# Mutations in a minibinder against nucleoid-associated protein EUBELI_02017

The target is the nucleoid-associated protein EUBELI_02017: MAKRGGFPGGMPGNMNNLMKQAQRMQRQMEEQQAELENKEFSATAGGGVVEVTVTGKREVSKVKIDPEAVDPDDVEMLEDLIVAATNEALRKCEEESQAQMAKITGGLGGLGGGLF

The starting binder has 92 residues: SKEAKKLIKKLRKEKKKLLRKMSKAHKKLHQIVRDYEAKHGPVPGADVKEKVAVIMKATGITTIPALTLIIALDAEITAIELAIAAIELANQ

Predicted starting complex, target first:
Amino acid sequence: MAKRGGFPGGMPGNMNNLMKQAQRMQRQMEEQQAELENKEFSATAGGGVVEVTVTGKREVSKVKIDPEAVDPDDVEMLEDLIVAATNEALRKCEEESQAQMAKITGGLGGLGGGLF
Amino acid sequence: SKEAKKLIKKLRKEKKKLLRKMSKAHKKLHQIVRDYEAKHGPVPGADVKEKVAVIMKATGITTIPALTLIIALDAEITAIELAIAAIELANQ
Repeated sequence: MAKRGGFPGGMPGNMNNLMKQAQRMQRQMEEQQAELENKEFSATAGGGVVEVTVTGKREVSKVKIDPEAVDPDDVEMLEDLIVAATNEALRKCEEESQAQMAKITGGLGGLGGGLF
Repeated sequence: SKEAKKLIKKLRKEKKKLLRKMSKAHKKLHQIVRDYEAKHGPVPGADVKEKVAVIMKATGITTIPALTLIIALDAEITAIELAIAAIELANQ
């Protein structure tokens, strides 16, 4: 079987092979999603006085607050720090999700580009 | 040791001063957002820093002293936390 430089036979040999590849990709996506959901992502704010941990399910699992940052007469900064740490932890989660998806879809690029 | 405990206590006192300064800087950011929103309506953003960034882009302002101060205070508080941890490790 001759190699093809951007033609013909760069396609998988038949439609059945394409369906098998799609099924493998679907399973890989499901496995990666399950692995992501078990991961934790943490971030801090205020020089480390607030730390928030989220899971891959996008749920907050822990908030750690340094008592030195707590002033019952002035909670506005603490609120800002909690929001900032939470959103950064969620950003890390999203960044990891996108990186995992890129690994899966990048594998398809080698096949598609050569065929079409 | 008693010397280590004294030094940690001084560092925690300094950290508390820096946290109060950071609190004042955050209040200035909230005031900027409130003043702008009173004239122009709600600004999108999940927190005060994001809202201020939107305001800066809309107005062309490139520098807000309270933001610069928050960055510097964050670094100073981090350095204090590291120093306390090092003293604690050395005195186990």

The site includes a target loop of Gly46, Gly47 and Gly48, the adjoining strand residue Val49, and a largely helical stretch from Asp66 to Asn87 that mixes acidic and nonpolar side chains. The binder meets it with three helices and a loop. Every structure and binding effect here, however plausible, is computed rather than measured.

1. K15G and M22Y alter binder helix 1, where Lys15 forms a salt bridge with target Asp66 and touches Glu68, and Met22 rests against target Gly46 and Met77. True or false: this variant and the start are predicted to bind about equally? False; the variant does worse, and the start is kept. No reliable pose emerges. Losing a charge pair, loosening the helix with glycine and crowding the site with tyrosine are all possible causes.

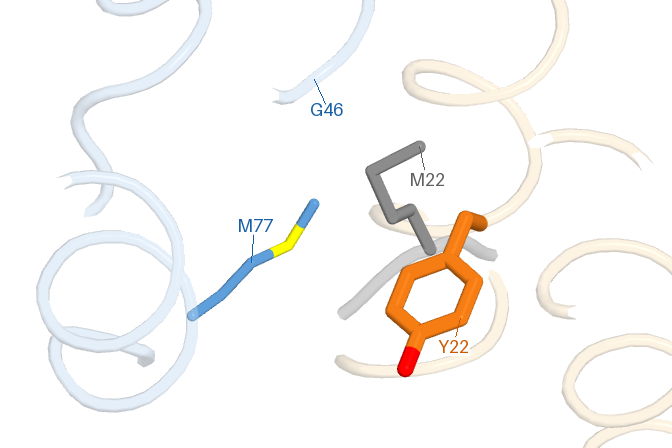
M22Y beside target Gly46 and Met77, with the old side chain gray, the new one orange and target residues blue. Throughout, dashed lines are the polar contacts of just the one model drawn; the text counts only contacts that most of the models share.

2. K27N replaces a helix 1 lysine paired with target Asp74, and I77Q replaces a helix 3 isoleucine lying against target Gly47. Do they sacrifice predicted binding strength? Yes, a great deal, and the start remains the best design so far. The variant cannot be placed with confidence, so the lost salt bridge, the lost nonpolar contact or both may be responsible.

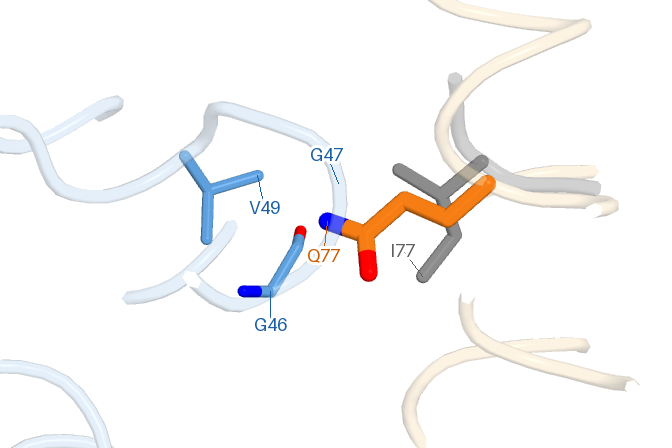
I77Q, with the variant laid onto the earlier design's pose, near target Gly46, Gly47 and Val49.

3. E81L changes a helix 3 glutamate that sits near the likewise negative target Asp66. Briefly, what does it do to predicted binding? It improves it greatly, giving a new best design so far. Leu81 settles against target Gly48, binder Thr78 now touches target Gly47 and hydrogen-bonds to its backbone, and binder Asp47 reaches target Asp80. Relief of charge repulsion probably lets helix 3 sit better on the glycine loop.

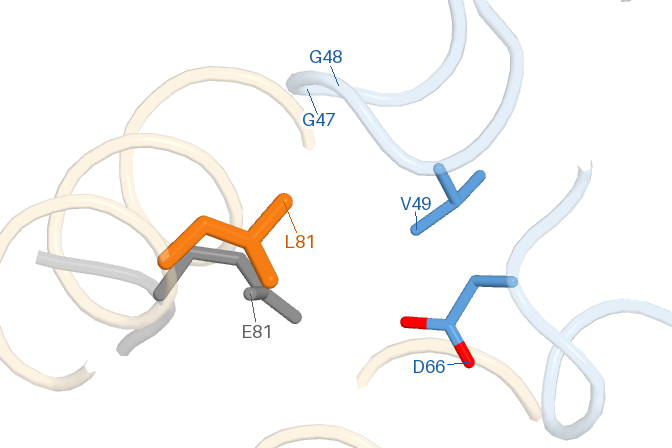
E81L with target Gly47, Gly48, Val49 and Asp66.

4. S23D replaces a helix 1 serine that hydrogen-bonds to target Asp74 and touches Met77. Is it a gain-of-affinity mutation in the model? No, predicted affinity falls sharply, and serine stays. Asp23 still touches target Met77 but puts a negative charge near Asp71 and Asp74, and the contacts just gained by binder Asp47 and Thr78 disappear. Repulsion seems to outweigh a salt bridge regained between binder Lys27 and target Asp74.

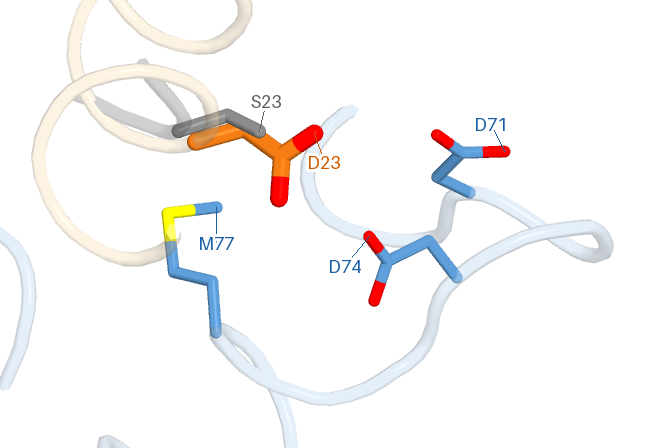
S23D with target Asp71, Asp74 and Met77.

5. D47T changes a binder loop residue touching target Asp80 and Val83, while D74E changes a helix 3 residue hydrogen-bonded to the backbone of target Gly47. Is the variant predicted to be affinity-enhancing, affinity-reducing or neutral? Affinity-enhancing, and both mutations are carried forward. Thr47 adds target Ala84 to its contacts, Glu74 lies along target Gly46 and Gly47, and binder Thr78 gains a hydrogen bond between its own backbone and that of Gly47. Less charge beside target Asp80 or a closer fit to the glycine loop could explain the gain.

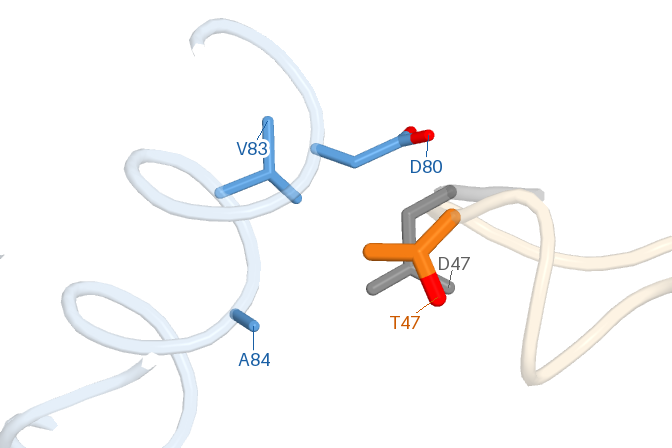
D47T with target Asp80, Val83 and Ala84.

6. H30R replaces a helix 1 histidine that touches target Glu76 and hydrogen-bonds to Asp80. V48S replaces a helix 2 valine that meets the same Asp80 through packing and a backbone hydrogen bond. True or false: predicted binding roughly matches the best design so far? True, and neither mutation is kept. Arg30 forms salt bridges with target Asp74 and Glu76, while Ser48 trades packing for another hydrogen bond to Asp80. The effects may be small, or they may cancel.

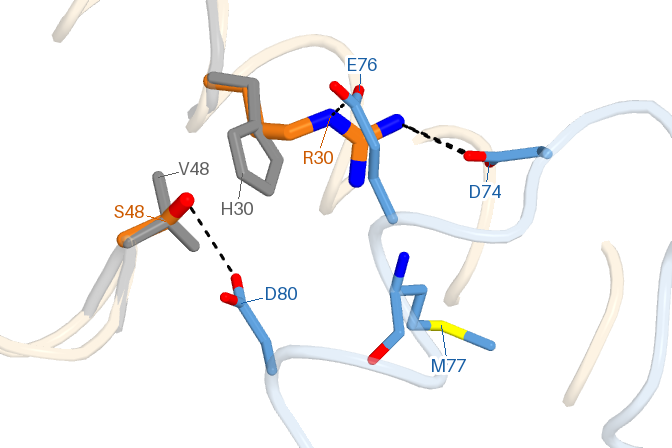
H30R and V48S with target Asp74, Glu76, Met77 and Asp80.

7. T47N alters the binder loop threonine that touches target Asp80, Val83 and Ala84. Does it cost binding strength? No, predicted strength is about the same, and threonine stays. Asn47 touches only Asp80, which suggests that the nonpolar contacts at this position are dispensable.

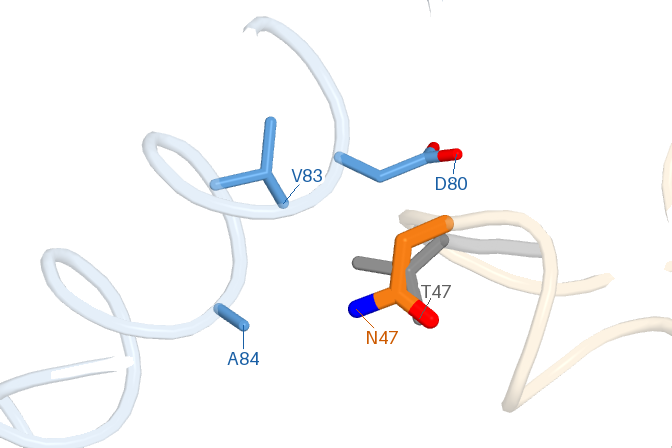
T47N with target Asp80, Val83 and Ala84.

8. S23N replaces the helix 1 serine that hydrogen-bonds to target Asp74 and rests on Met77. In short, how does modelled binding respond? It hardly moves, and serine is retained. Asn23 keeps the Met77 contact and hydrogen-bonds to target Asp71 instead, while binder Lys27 pairs with target Asp74. A neutral hydrogen-bond donor apparently suits this acidic spot, where the similarly sized aspartate does not.

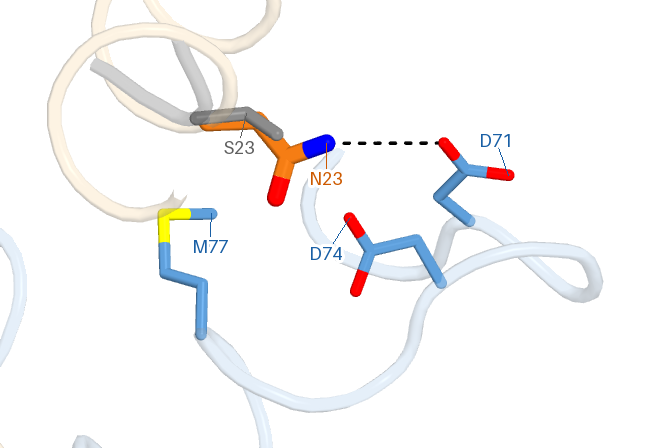
S23N with target Asp71, Asp74 and Met77.

9. R12K changes a helix 1 arginine that only grazes target Glu68. Does it raise predicted affinity? No, affinity is essentially unchanged, and arginine stays. Lys12 makes no lasting target contact, and binder Leu19 loses touch with target Ala69. Keeping the same charge at the rim of the interface probably disturbs little.

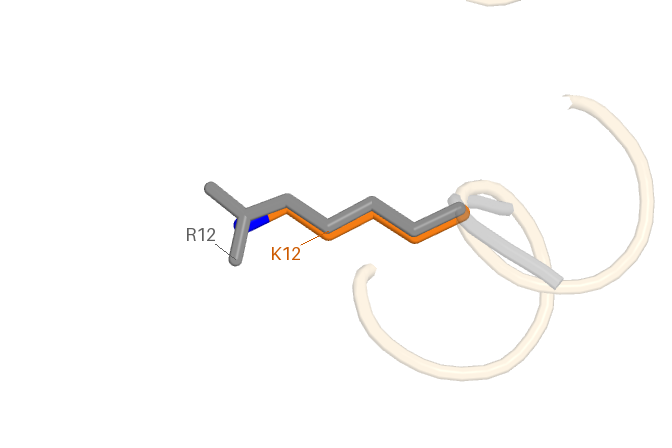
R12K, with no target residue close enough to be drawn.

10. E74L replaces the helix 3 glutamate lying against target Gly46 and Gly47. Would you class its predicted effect on affinity as enhancing, reducing or neutral? Strongly reducing, so glutamate stays. There is no dependable pose from which to read contacts. One possibility is that the exposed backbone of the glycine loop needs a polar neighbor, since leucine's side chain offers no hydrogen bonds in place of any water it displaces.

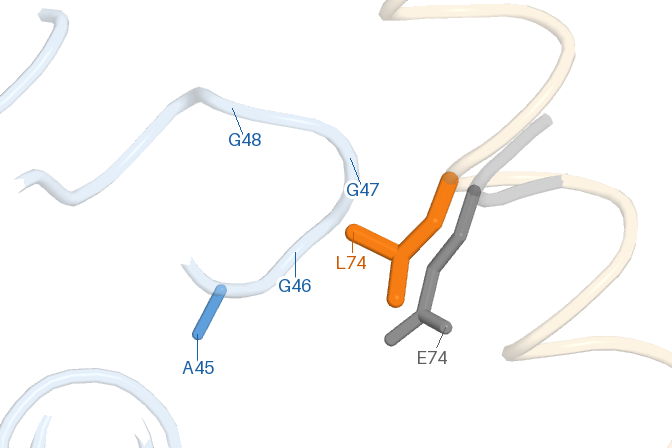
E74L, with the variant laid onto the earlier design's pose, near target Ala45, Gly46, Gly47 and Gly48.

11. H30R now comes with E88K. Binder His30 touches target Glu76 and hydrogen-bonds to Asp80, while Glu88 in helix 3 has no stable target contact. True or false: this variant and the best design so far are expected to bind about equally? False; the variant does better, and both mutations are kept. Arg30 forms salt bridges with target Asp74 and Glu76, binder Lys15 pairs with target Glu68, and binder His26 regains its hydrogen bond to target Asp80. Lys88 finds no steady partner but may attract the acidic site from a distance. Neither mutation is tested alone, so the credit cannot be assigned.

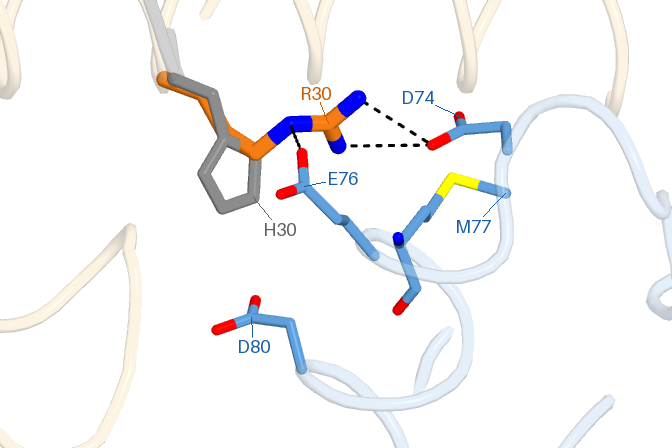
H30R with target Asp74, Glu76, Met77 and Asp80.

12. H26V replaces a helix 1 histidine that lies against target Met77 and Asp80 and hydrogen-bonds to the latter. A46M enlarges a binder loop alanine that just brushes target Asp80, Val83 and Asn87. Does the pair give up predicted binding strength? Yes, and it is dropped. Val26 touches only Met77, Met46 remains marginal, and binder Val48 loses its packing against target Asp80. A weaker hold on Asp80 is a plausible cause, though the methionine may contribute.

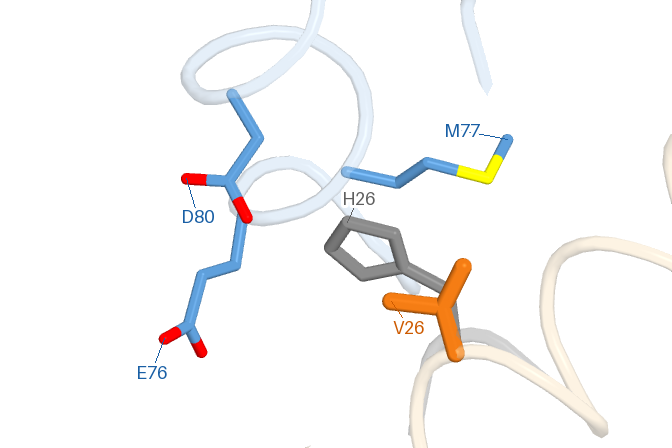
H26V with target Glu76, Met77 and Asp80.

13. A46S adds a hydroxyl to that same loop alanine at the fringe of target Asp80, Val83 and Asn87. Briefly, what is the effect on computed binding? There is next to none, and alanine stays. Ser46 makes the same glancing contacts, so the hydroxyl seems to have little to engage.

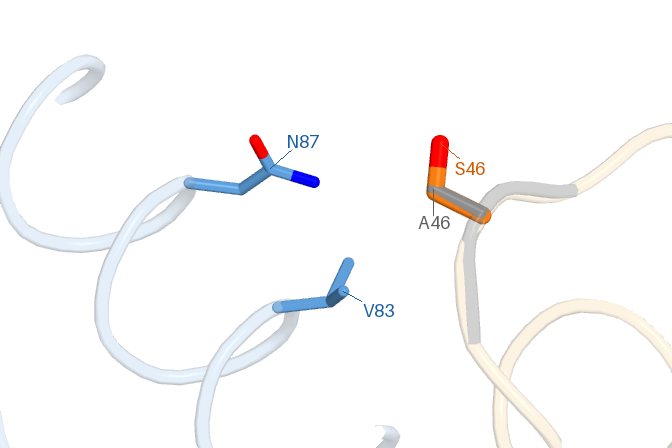
A46S with target Val83 and Asn87.

14. R12E and K27R both alter helix 1, where Arg12 skims target Glu68 and Lys27 rests against target Asp74. Do they bring a gain in predicted affinity? No, it stays about level, and neither is kept. Arg27 forms salt bridges with target Asp71 and Asp74, but Glu12 sits near the negative target Asp66, and binder Lys15 loses its bridge to target Glu68. The charge effects may offset each other.

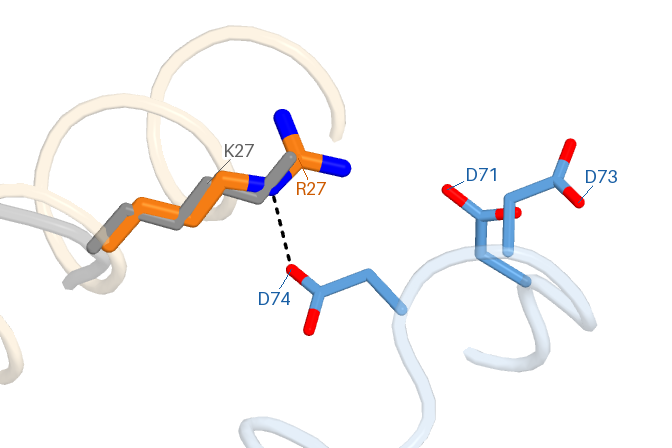
K27R with target Asp71, Asp73 and Asp74.

15. S23N returns in the design carrying Arg30 and Lys88, where Ser23 still hydrogen-bonds to target Asp74 and touches Met77. Is it enhancing, reducing or neutral for modelled affinity? Neutral, and serine again stays. Asn23 bonds to target Asp71 and keeps Met77, while binder Lys27 loses contact with target Asp74. One hydrogen bond appears to substitute for the other.

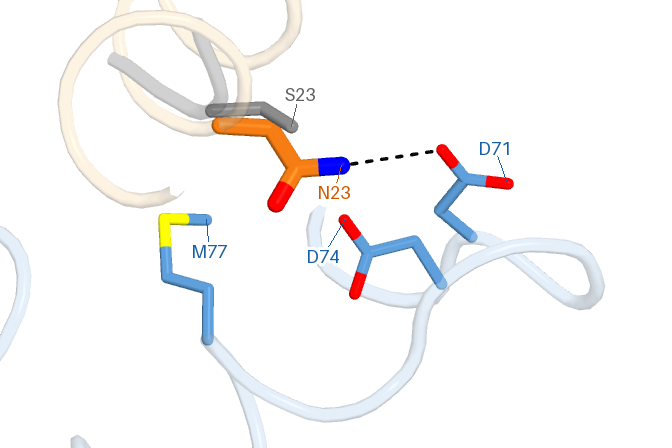
S23N with target Asp71, Asp74 and Met77.

16. L81N replaces the helix 3 leucine resting on target Gly48. True or false: predicted binding is about equal to that of the best design so far? True, and leucine is retained. Asn81 hydrogen-bonds to the backbone of target Gly47, which binder Glu74 no longer touches. Since a polar and a nonpolar residue serve alike, the large gain from E81L probably comes mainly from removing the negative charge.

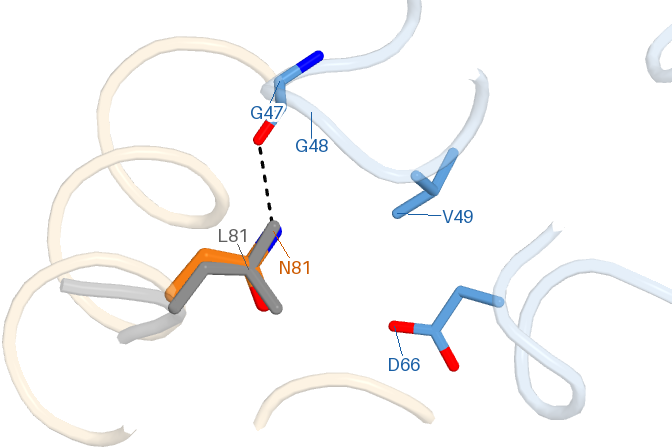
L81N with target Gly47, Gly48, Val49 and Asp66.

17. E74N changes the helix 3 glutamate that contacts target Gly46 and Gly47. Does it sacrifice predicted binding strength? No, strength is preserved, and glutamate stays. Asn74 keeps both contacts and hydrogen-bonds to the Gly47 backbone. With aspartate, glutamate and asparagine all accommodated but leucine not, polarity seems to matter more here than charge.

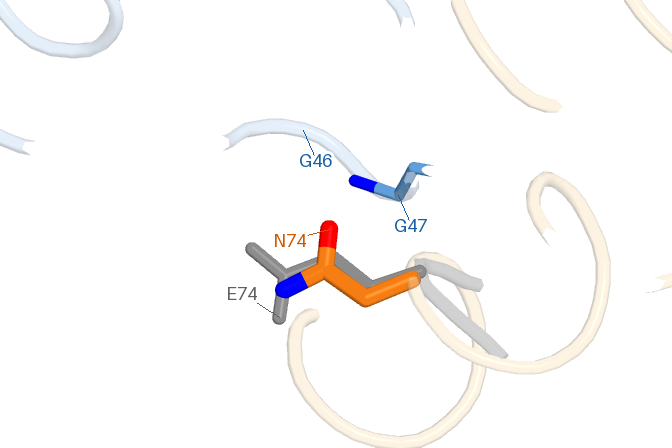
E74N with target Gly46 and Gly47.

The best design overall is variant 11, which carries H30R, D47T, D74E, E81L and E88K. It is predicted to bind far better than the start, with a confidently modelled interface.

Its sequence is: SKEAKKLIKKLRKEKKKLLRKMSKAHKKLRQIVRDYEAKHGPVPGATVKEKVAVIMKATGITTIPALTLIIALEAEITAILLAIAAIKLANQ

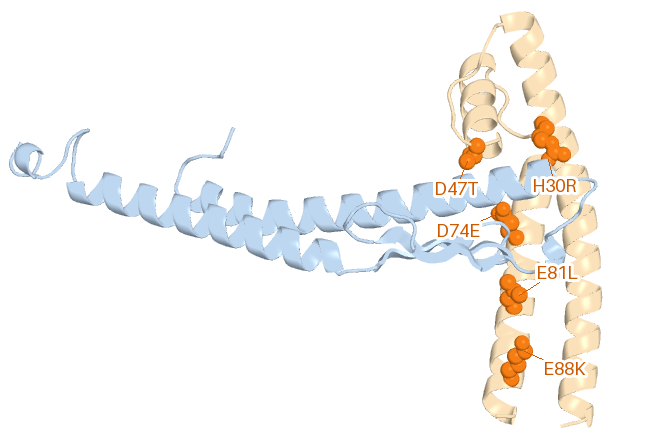
The final complex, with the target pale blue, the binder pale orange and side chains that differ from the start as orange spheres.

The predictions favor a binder that meets the target's acidic stretch with positive charges and hydrogen-bond donors. On helix 1, Lys15 pairs with target Asp66 and Glu68, Arg30 pairs with target Asp74 and Glu76, and His26 bonds to target Asp80, while position 23 accepts serine or asparagine. Binder Leu19 and Met22 supply nonpolar packing on target Val49 and Met77, respectively. Nearby, binder Val48 holds target Asp80, and position 47 takes neutral threonine or asparagine. Several of these roles rest only on modelled contacts or paired mutations.

Against the target's glycine loop, the predictions favor a polar residue such as glutamate or asparagine at binder position 74 and an uncharged one such as leucine or asparagine at 81, with Ile77 and Thr78 contacting target Gly47. Conservative changes at binder positions 12 and 46 matter little. The clearest things to avoid are an acidic side chain at binder position 23 or 81 and leucine at 74. The paired replacements tried at 15 and 22, at 27 and 77, and at 26 and 46 also weaken predicted binding.